Design review of a minibinder against a J domain-containing protein

The target is a J domain-containing protein from Pentapetalae.

Target sequence: MGAGDYYKILKVNRNASDEELKRAYKRLAMKWHPDKNHQHQLVTKEEAEAKFKQVSEAYDVLSDPKKRQIYDFYGQYPLNSMKEKEEKGDGVVRVSNSEKVGVVERKLVCTLEELYKGCKKKLKISRTVHHEFGKLKTEEEVLKIDIKPGWKKGTKITFPGKGNQEAQASAPDDLIFVVDEKPHALFKRDGNDLVVTQKILLVEALVGKTLNLTTLDGRELRIQVTDVVKPKFVLVVPNEGMPISKELGKKGNLRIKFDVMFPSRLTTQQKYELKRILSNTDE

Starting binder: MEESELLSEEIYELENGNGARVVMRLFRYPSGQIMFQFLVIDLETGEVKEENVAIFQLEQLETFKERAKELIKIVNEEIFEKMVKVLE

Every structure and change in binding described here is computed, and none is measured.

Following E51S and E70I, the target is predicted to be bound far worse than by the reference, meaning the best design so far, here the starting binder. Glu51, on binder strand 4, hydrogen bonds to the target's Trp151, Thr155 and Ser245 and pairs backbones with its Lys156. Glu70, on the binder's helix, only grazes target Gly75. The mutant cannot be placed reliably. Serine may be too short to replace Glu51, but this pair isolates neither swap.

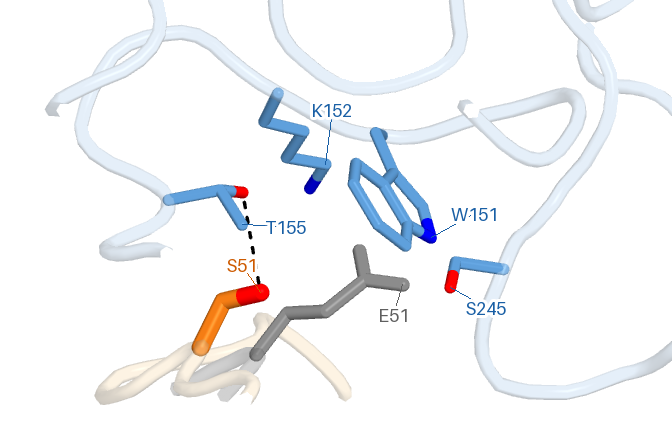
E51S beside target Trp151, Thr155 and Ser245, with the old side chain gray, the new one orange and target residues blue. These views use one predicted model apiece and draw its polar contacts as dashes; some don't hold up in repeat predictions, and the text doesn't count them.

Introducing L39W and E51Q leaves predicted affinity about unchanged, and the reference stays. On binder strand 3, Leu39 rests against target Lys246, whereas Trp39 meets target Ser245. Gln51 loses the glutamate's side-chain hydrogen bonds but still lies against target Thr155 and pairs with Lys156. This suggests the charge is dispensable, unless the tryptophan compensates.

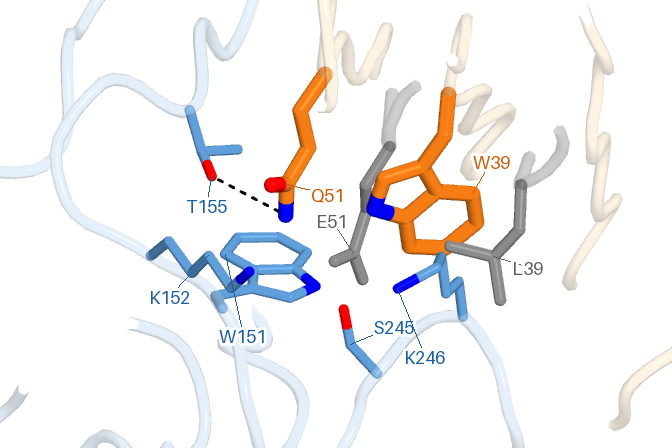
E51Q and L39W with target Trp151, Thr155, Ser245 and Lys246.

Together, R25F and Q33W push predicted binding sharply downward. Arg25, on binder strand 2, hydrogen bonds to the backbone of target Ser245 and Lys246 and leans on Leu248, while Gln33 on strand 3 only brushes target Lys144. Phenylalanine cannot donate those bonds, which may explain why no dependable complex emerges, though the tryptophan could contribute.

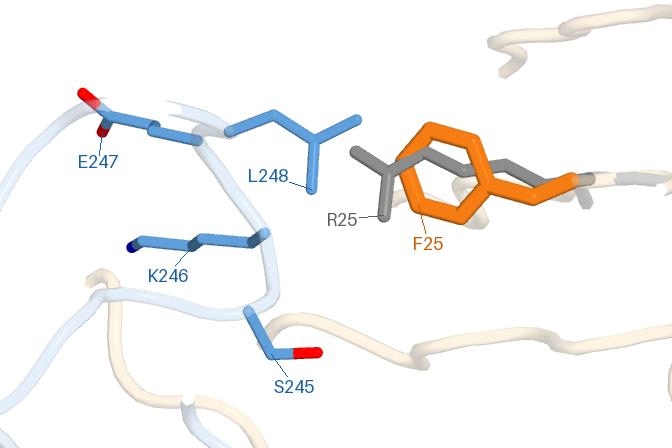
R25F laid onto the reference pose, near target Ser245, Lys246 and Leu248.

Swapping in E2R and F27Y is expected to give a stronger binder, and both carry forward. In the binder's opening loop, Glu2 has no steady partner and Arg2 just reaches target Lys120. Tyr27 on strand 2 lies against target Lys148, as the phenylalanine does. The binder shifts, its Ser4 gaining hydrogen bonds to target Asp146 and its Tyr29 meeting target Lys144, while Glu51 loses its bond to target Trp151. The gain may come from this repositioning and belongs to the pair.

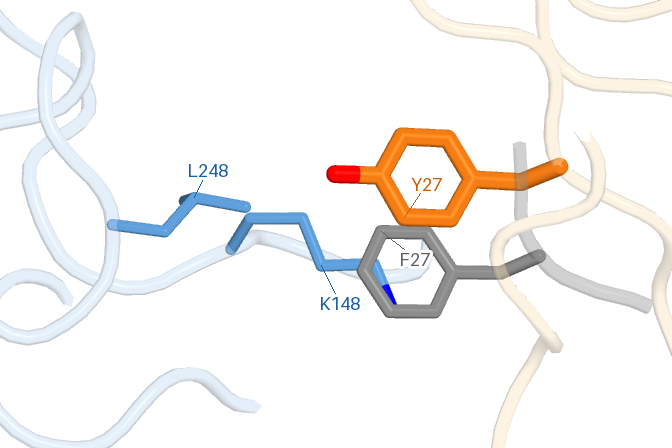
F27Y with target Lys148 and Leu248.

Consider R25L with R67Q. Relative to the reference, predicted affinity is greatly lowered. Arg67, on the binder's helix, forms a salt bridge with target Asp174 and a hydrogen bond to the backbone of Pro172. Glutamine lacks the charge, and leucine cannot make Arg25's bonds to the target backbone. Either loss could account for the mutant's uncertain placement.

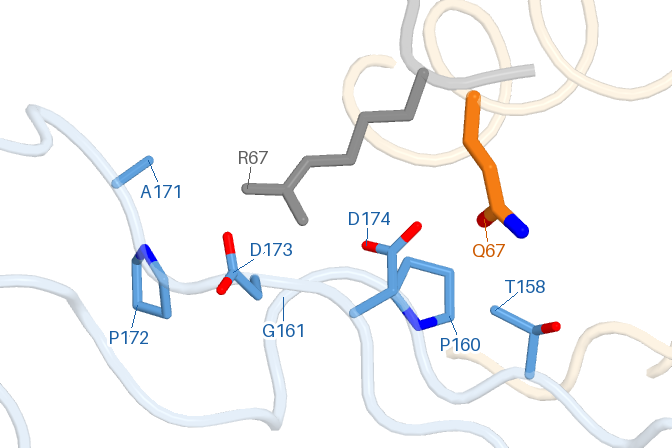
R67Q near target Pro160, Pro172 and Asp174.

With I41L and E50K, the target is expected to be bound worse than by the reference. Ile41 on binder strand 3 sits against target Lys246, and Glu50 on strand 4 skims target Asn13. Altered branching or reversed charge could be responsible, but the modelled complex is too uncertain to tell.

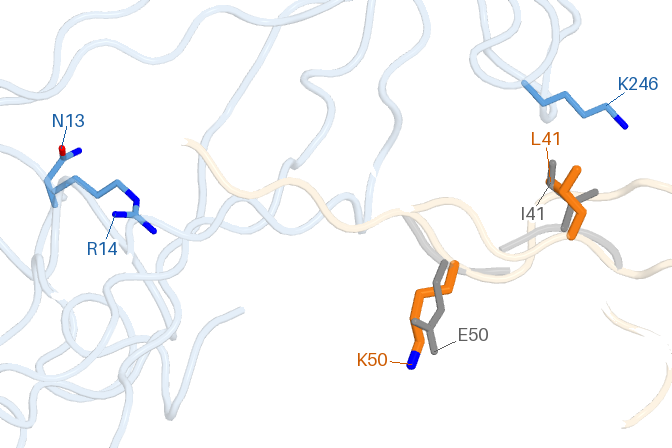
E50K and I41L with target Asn13, Arg14 and Lys246.

Introducing S31D increases predicted affinity, and this mutant becomes the reference. Ser31, in a binder loop, has no lasting target contact, whereas Asp31 forms a salt bridge with target Lys144 as the binder shifts. The swap comes alone, so the gain is its own, probably through that new charge pair.

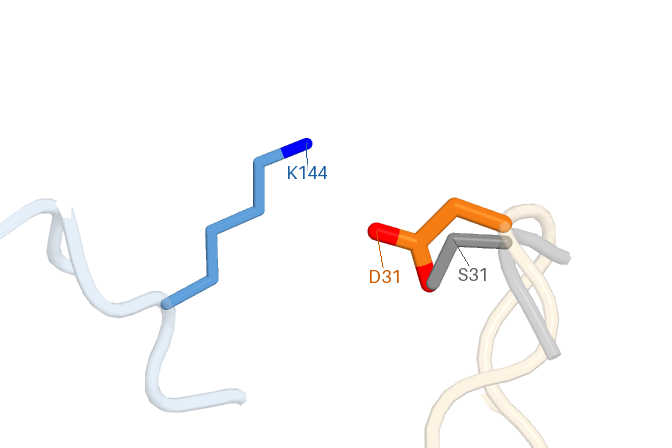
S31D with target Lys144.

E51T and Q60I drive computed binding steeply downward. The binder's loop residue Gln60 hydrogen bonds to the backbone of target Pro160, which an isoleucine side chain cannot do. Threonine probably lacks Glu51's reach toward target Thr155 and Ser245. The mutant has no reliable placement, and either swap may be the cause.

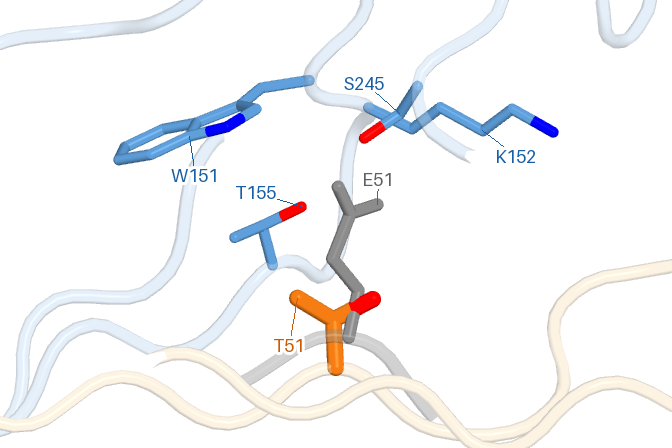
E51T laid onto the reference pose, near target Trp151, Thr155 and Ser245.

Swapping in Q37F and I55L is predicted to leave a weaker binder. On binder strand 3, Gln37 hydrogen bonds to target Ser245, while Phe37 instead presses against target Trp151. Leu55 on strand 4 keeps the isoleucine's contacts with target Ile145, Ile157 and Phe159 and its backbone pairing with Thr158. The binder moves and gains some contacts, but its Ser4 and Gly46 lose hydrogen bonds to target Asp146 and Lys246, respectively. The polar losses may outweigh the gains, or leucine may fit less closely.

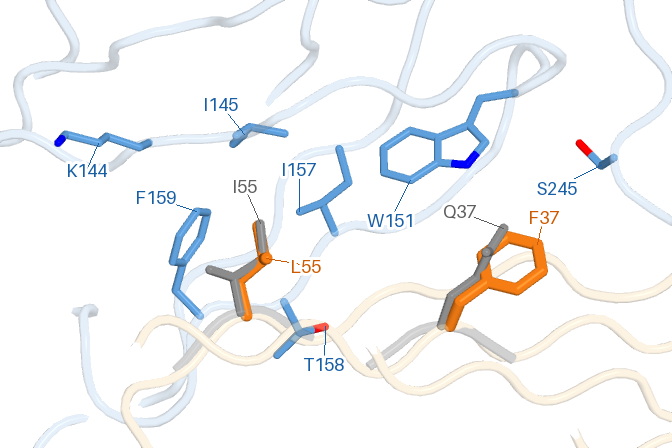
I55L and Q37F with target Ile145, Trp151, Ile157, Phe159 and Ser245.

Consider E51A. Modelled affinity falls far below that of the reference. Alanine removes most of the side chain that meets target Thr155 and Ser245, and the binder no longer settles convincingly. Alanine could in principle still pair backbones with target Lys156, so that pairing seems insufficient by itself.

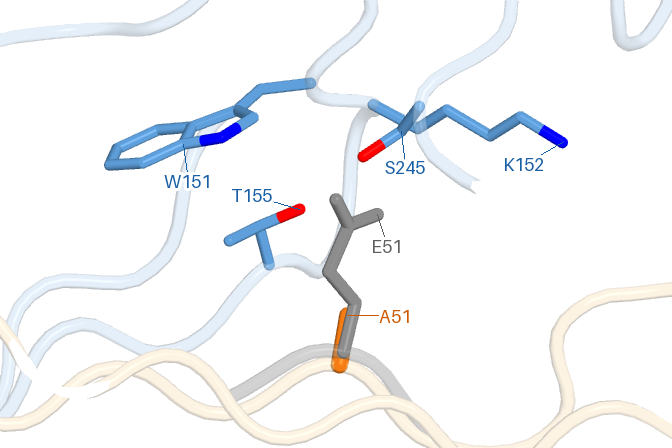
E51A laid onto the reference pose, near target Trp151, Thr155 and Ser245.

Following E9I and G46P, predicted binding is far worse than the reference's. Glu9 on binder strand 1 grazes target Leu248, and Ile9 has no steady partner. Pro46, in a loop, retains the glycine's backbone hydrogen bond to target Lys246. The binder shifts, losing a Ser4 bond to target Asp146 but gaining contacts there through Tyr29 and Met35. The contacts do not explain so large a drop, although proline might strain the loop.

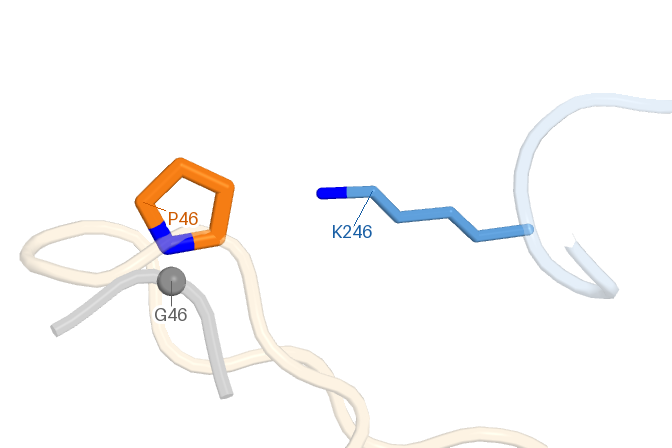
G46P with target Lys246.

Introducing V53Q greatly decreases predicted affinity. Val53 on binder strand 4 nestles against target Trp151 and Ile157 while its backbone pairs with Lys156 and Thr158. The mutant yields no trustworthy complex, probably because a longer, polar side chain suits this hydrophobic patch poorly and favors a strand less than valine does.

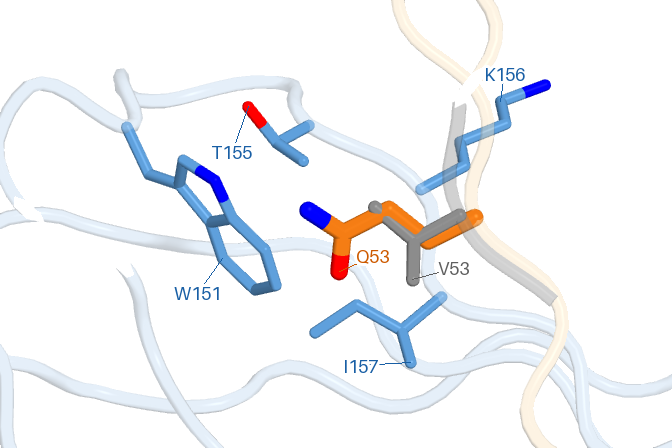
V53Q laid onto the reference pose, near target Trp151, Lys156 and Ile157.

On its own, E51S pushes predicted binding far downward. The binder's placement becomes uncertain, and a hydroxyl apparently cannot replace Glu51's contacts with target Thr155 and Ser245. Given the results with alanine, threonine and glutamine, length seems to matter more than charge.

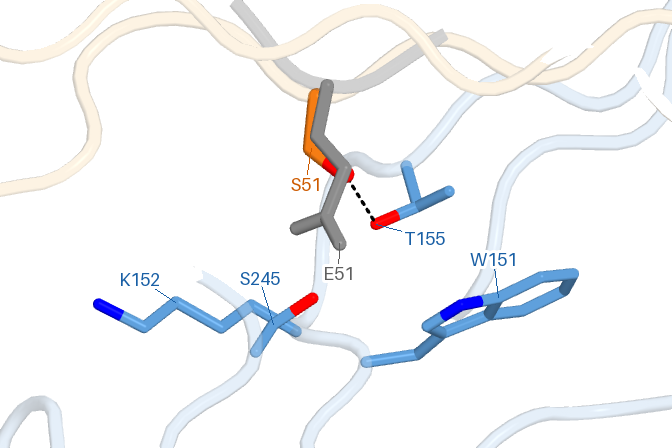
E51S with target Trp151, Lys152, Thr155 and Ser245.

Swapping in Q37Y and E51S is expected to leave a much weaker binder. Both original binder residues hydrogen bond to target Ser245, and the mutant finds no convincing position. E51S is very costly alone, so this shows only that tyrosine does not rescue it.

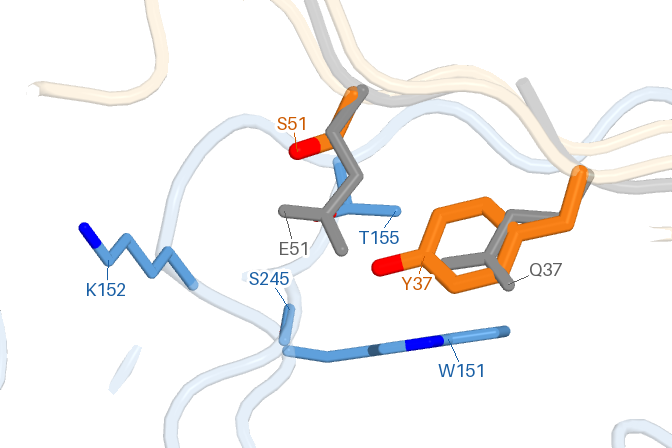
E51S and Q37Y with target Trp151, Thr155 and Ser245.

Consider L39I with A54I. Predicted affinity is raised far above the reference's, and both swaps carry forward. On binder strand 4, Ala54 only brushes target Thr158, whereas Ile54 lies against target Pro160, which binder Phe56 now leaves. Ile39 gives up the leucine's contact with target Lys246 and just reaches Ser245. As the binder shifts, its Tyr29 and Met35 engage target Asp146 and its Gln33 bonds to the backbone of target Lys144, while its Ser4 and Glu51 lose bonds to target Asp146 and Thr155. A larger hydrophobic group against the proline ring is a plausible cause, but neither swap is tested alone.

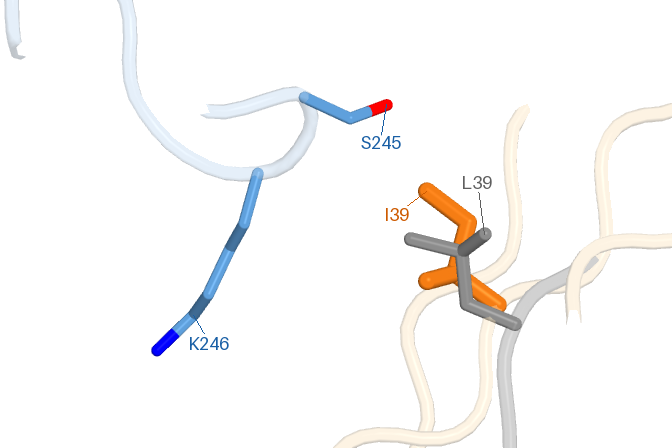
L39I with target Ser245 and Lys246.

Following R21E and R67H, the target is predicted to be bound far worse than by the reference. Position 21 on binder strand 2 has no steady target contact with either side chain. His67 still touches and hydrogen bonds to target Asp174, but loses the arginine's salt bridge and its contact with target Pro160. The lost charge pair is a likely cause, consistent with the R67Q mutant, though R21E could act indirectly.

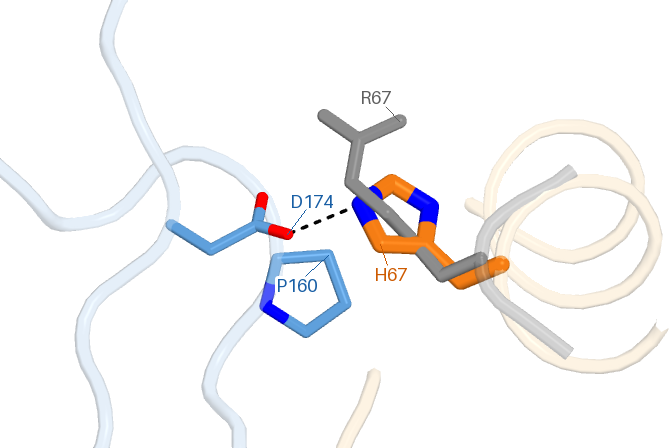
R67H with target Pro160 and Asp174.

The best design carries E2R, F27Y, S31D, L39I and A54I. It is predicted to bind far better than the starting binder, and its interface is modelled with confidence.

Final binder: MRESELLSEEIYELENGNGARVVMRLYRYPDGQIMFQFIVIDLETGEVKEENVIIFQLEQLETFKERAKELIKIVNEEIFEKMVKVLE

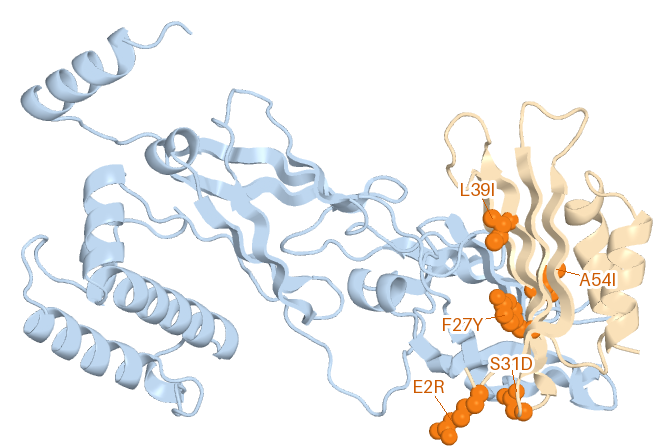
The whole final complex, with the target pale blue, the binder pale orange and side chains that differ from the start as orange spheres.

The predictions favor a binder whose strand 4 pairs with the target backbone at Lys156 and Thr158. Along that binder strand, position 51 needs a long polar side chain, glutamate or perhaps glutamine. Position 53 suits a compact hydrophobic residue against target Trp151 and Ile157, and Ile55 covers target Ile145, Ile157 and Phe159. Binder Ile54, against target Pro160, is favored together with Ile39, as is Tyr27 together with Arg2.

Around that strand, the predictions favor an aspartate at binder position 31 for target Lys144. They also support keeping binder Arg67 for target Asp174, Arg25 for the target backbone at Ser245 and Lys246, and Gln60 for the target backbone at Pro160, although that evidence comes from paired swaps. The clearest things to avoid are a short side chain at 51 and a polar one such as glutamine at 53. Aromatic residues at 37 and proline at 46 are also suspect, with less certainty.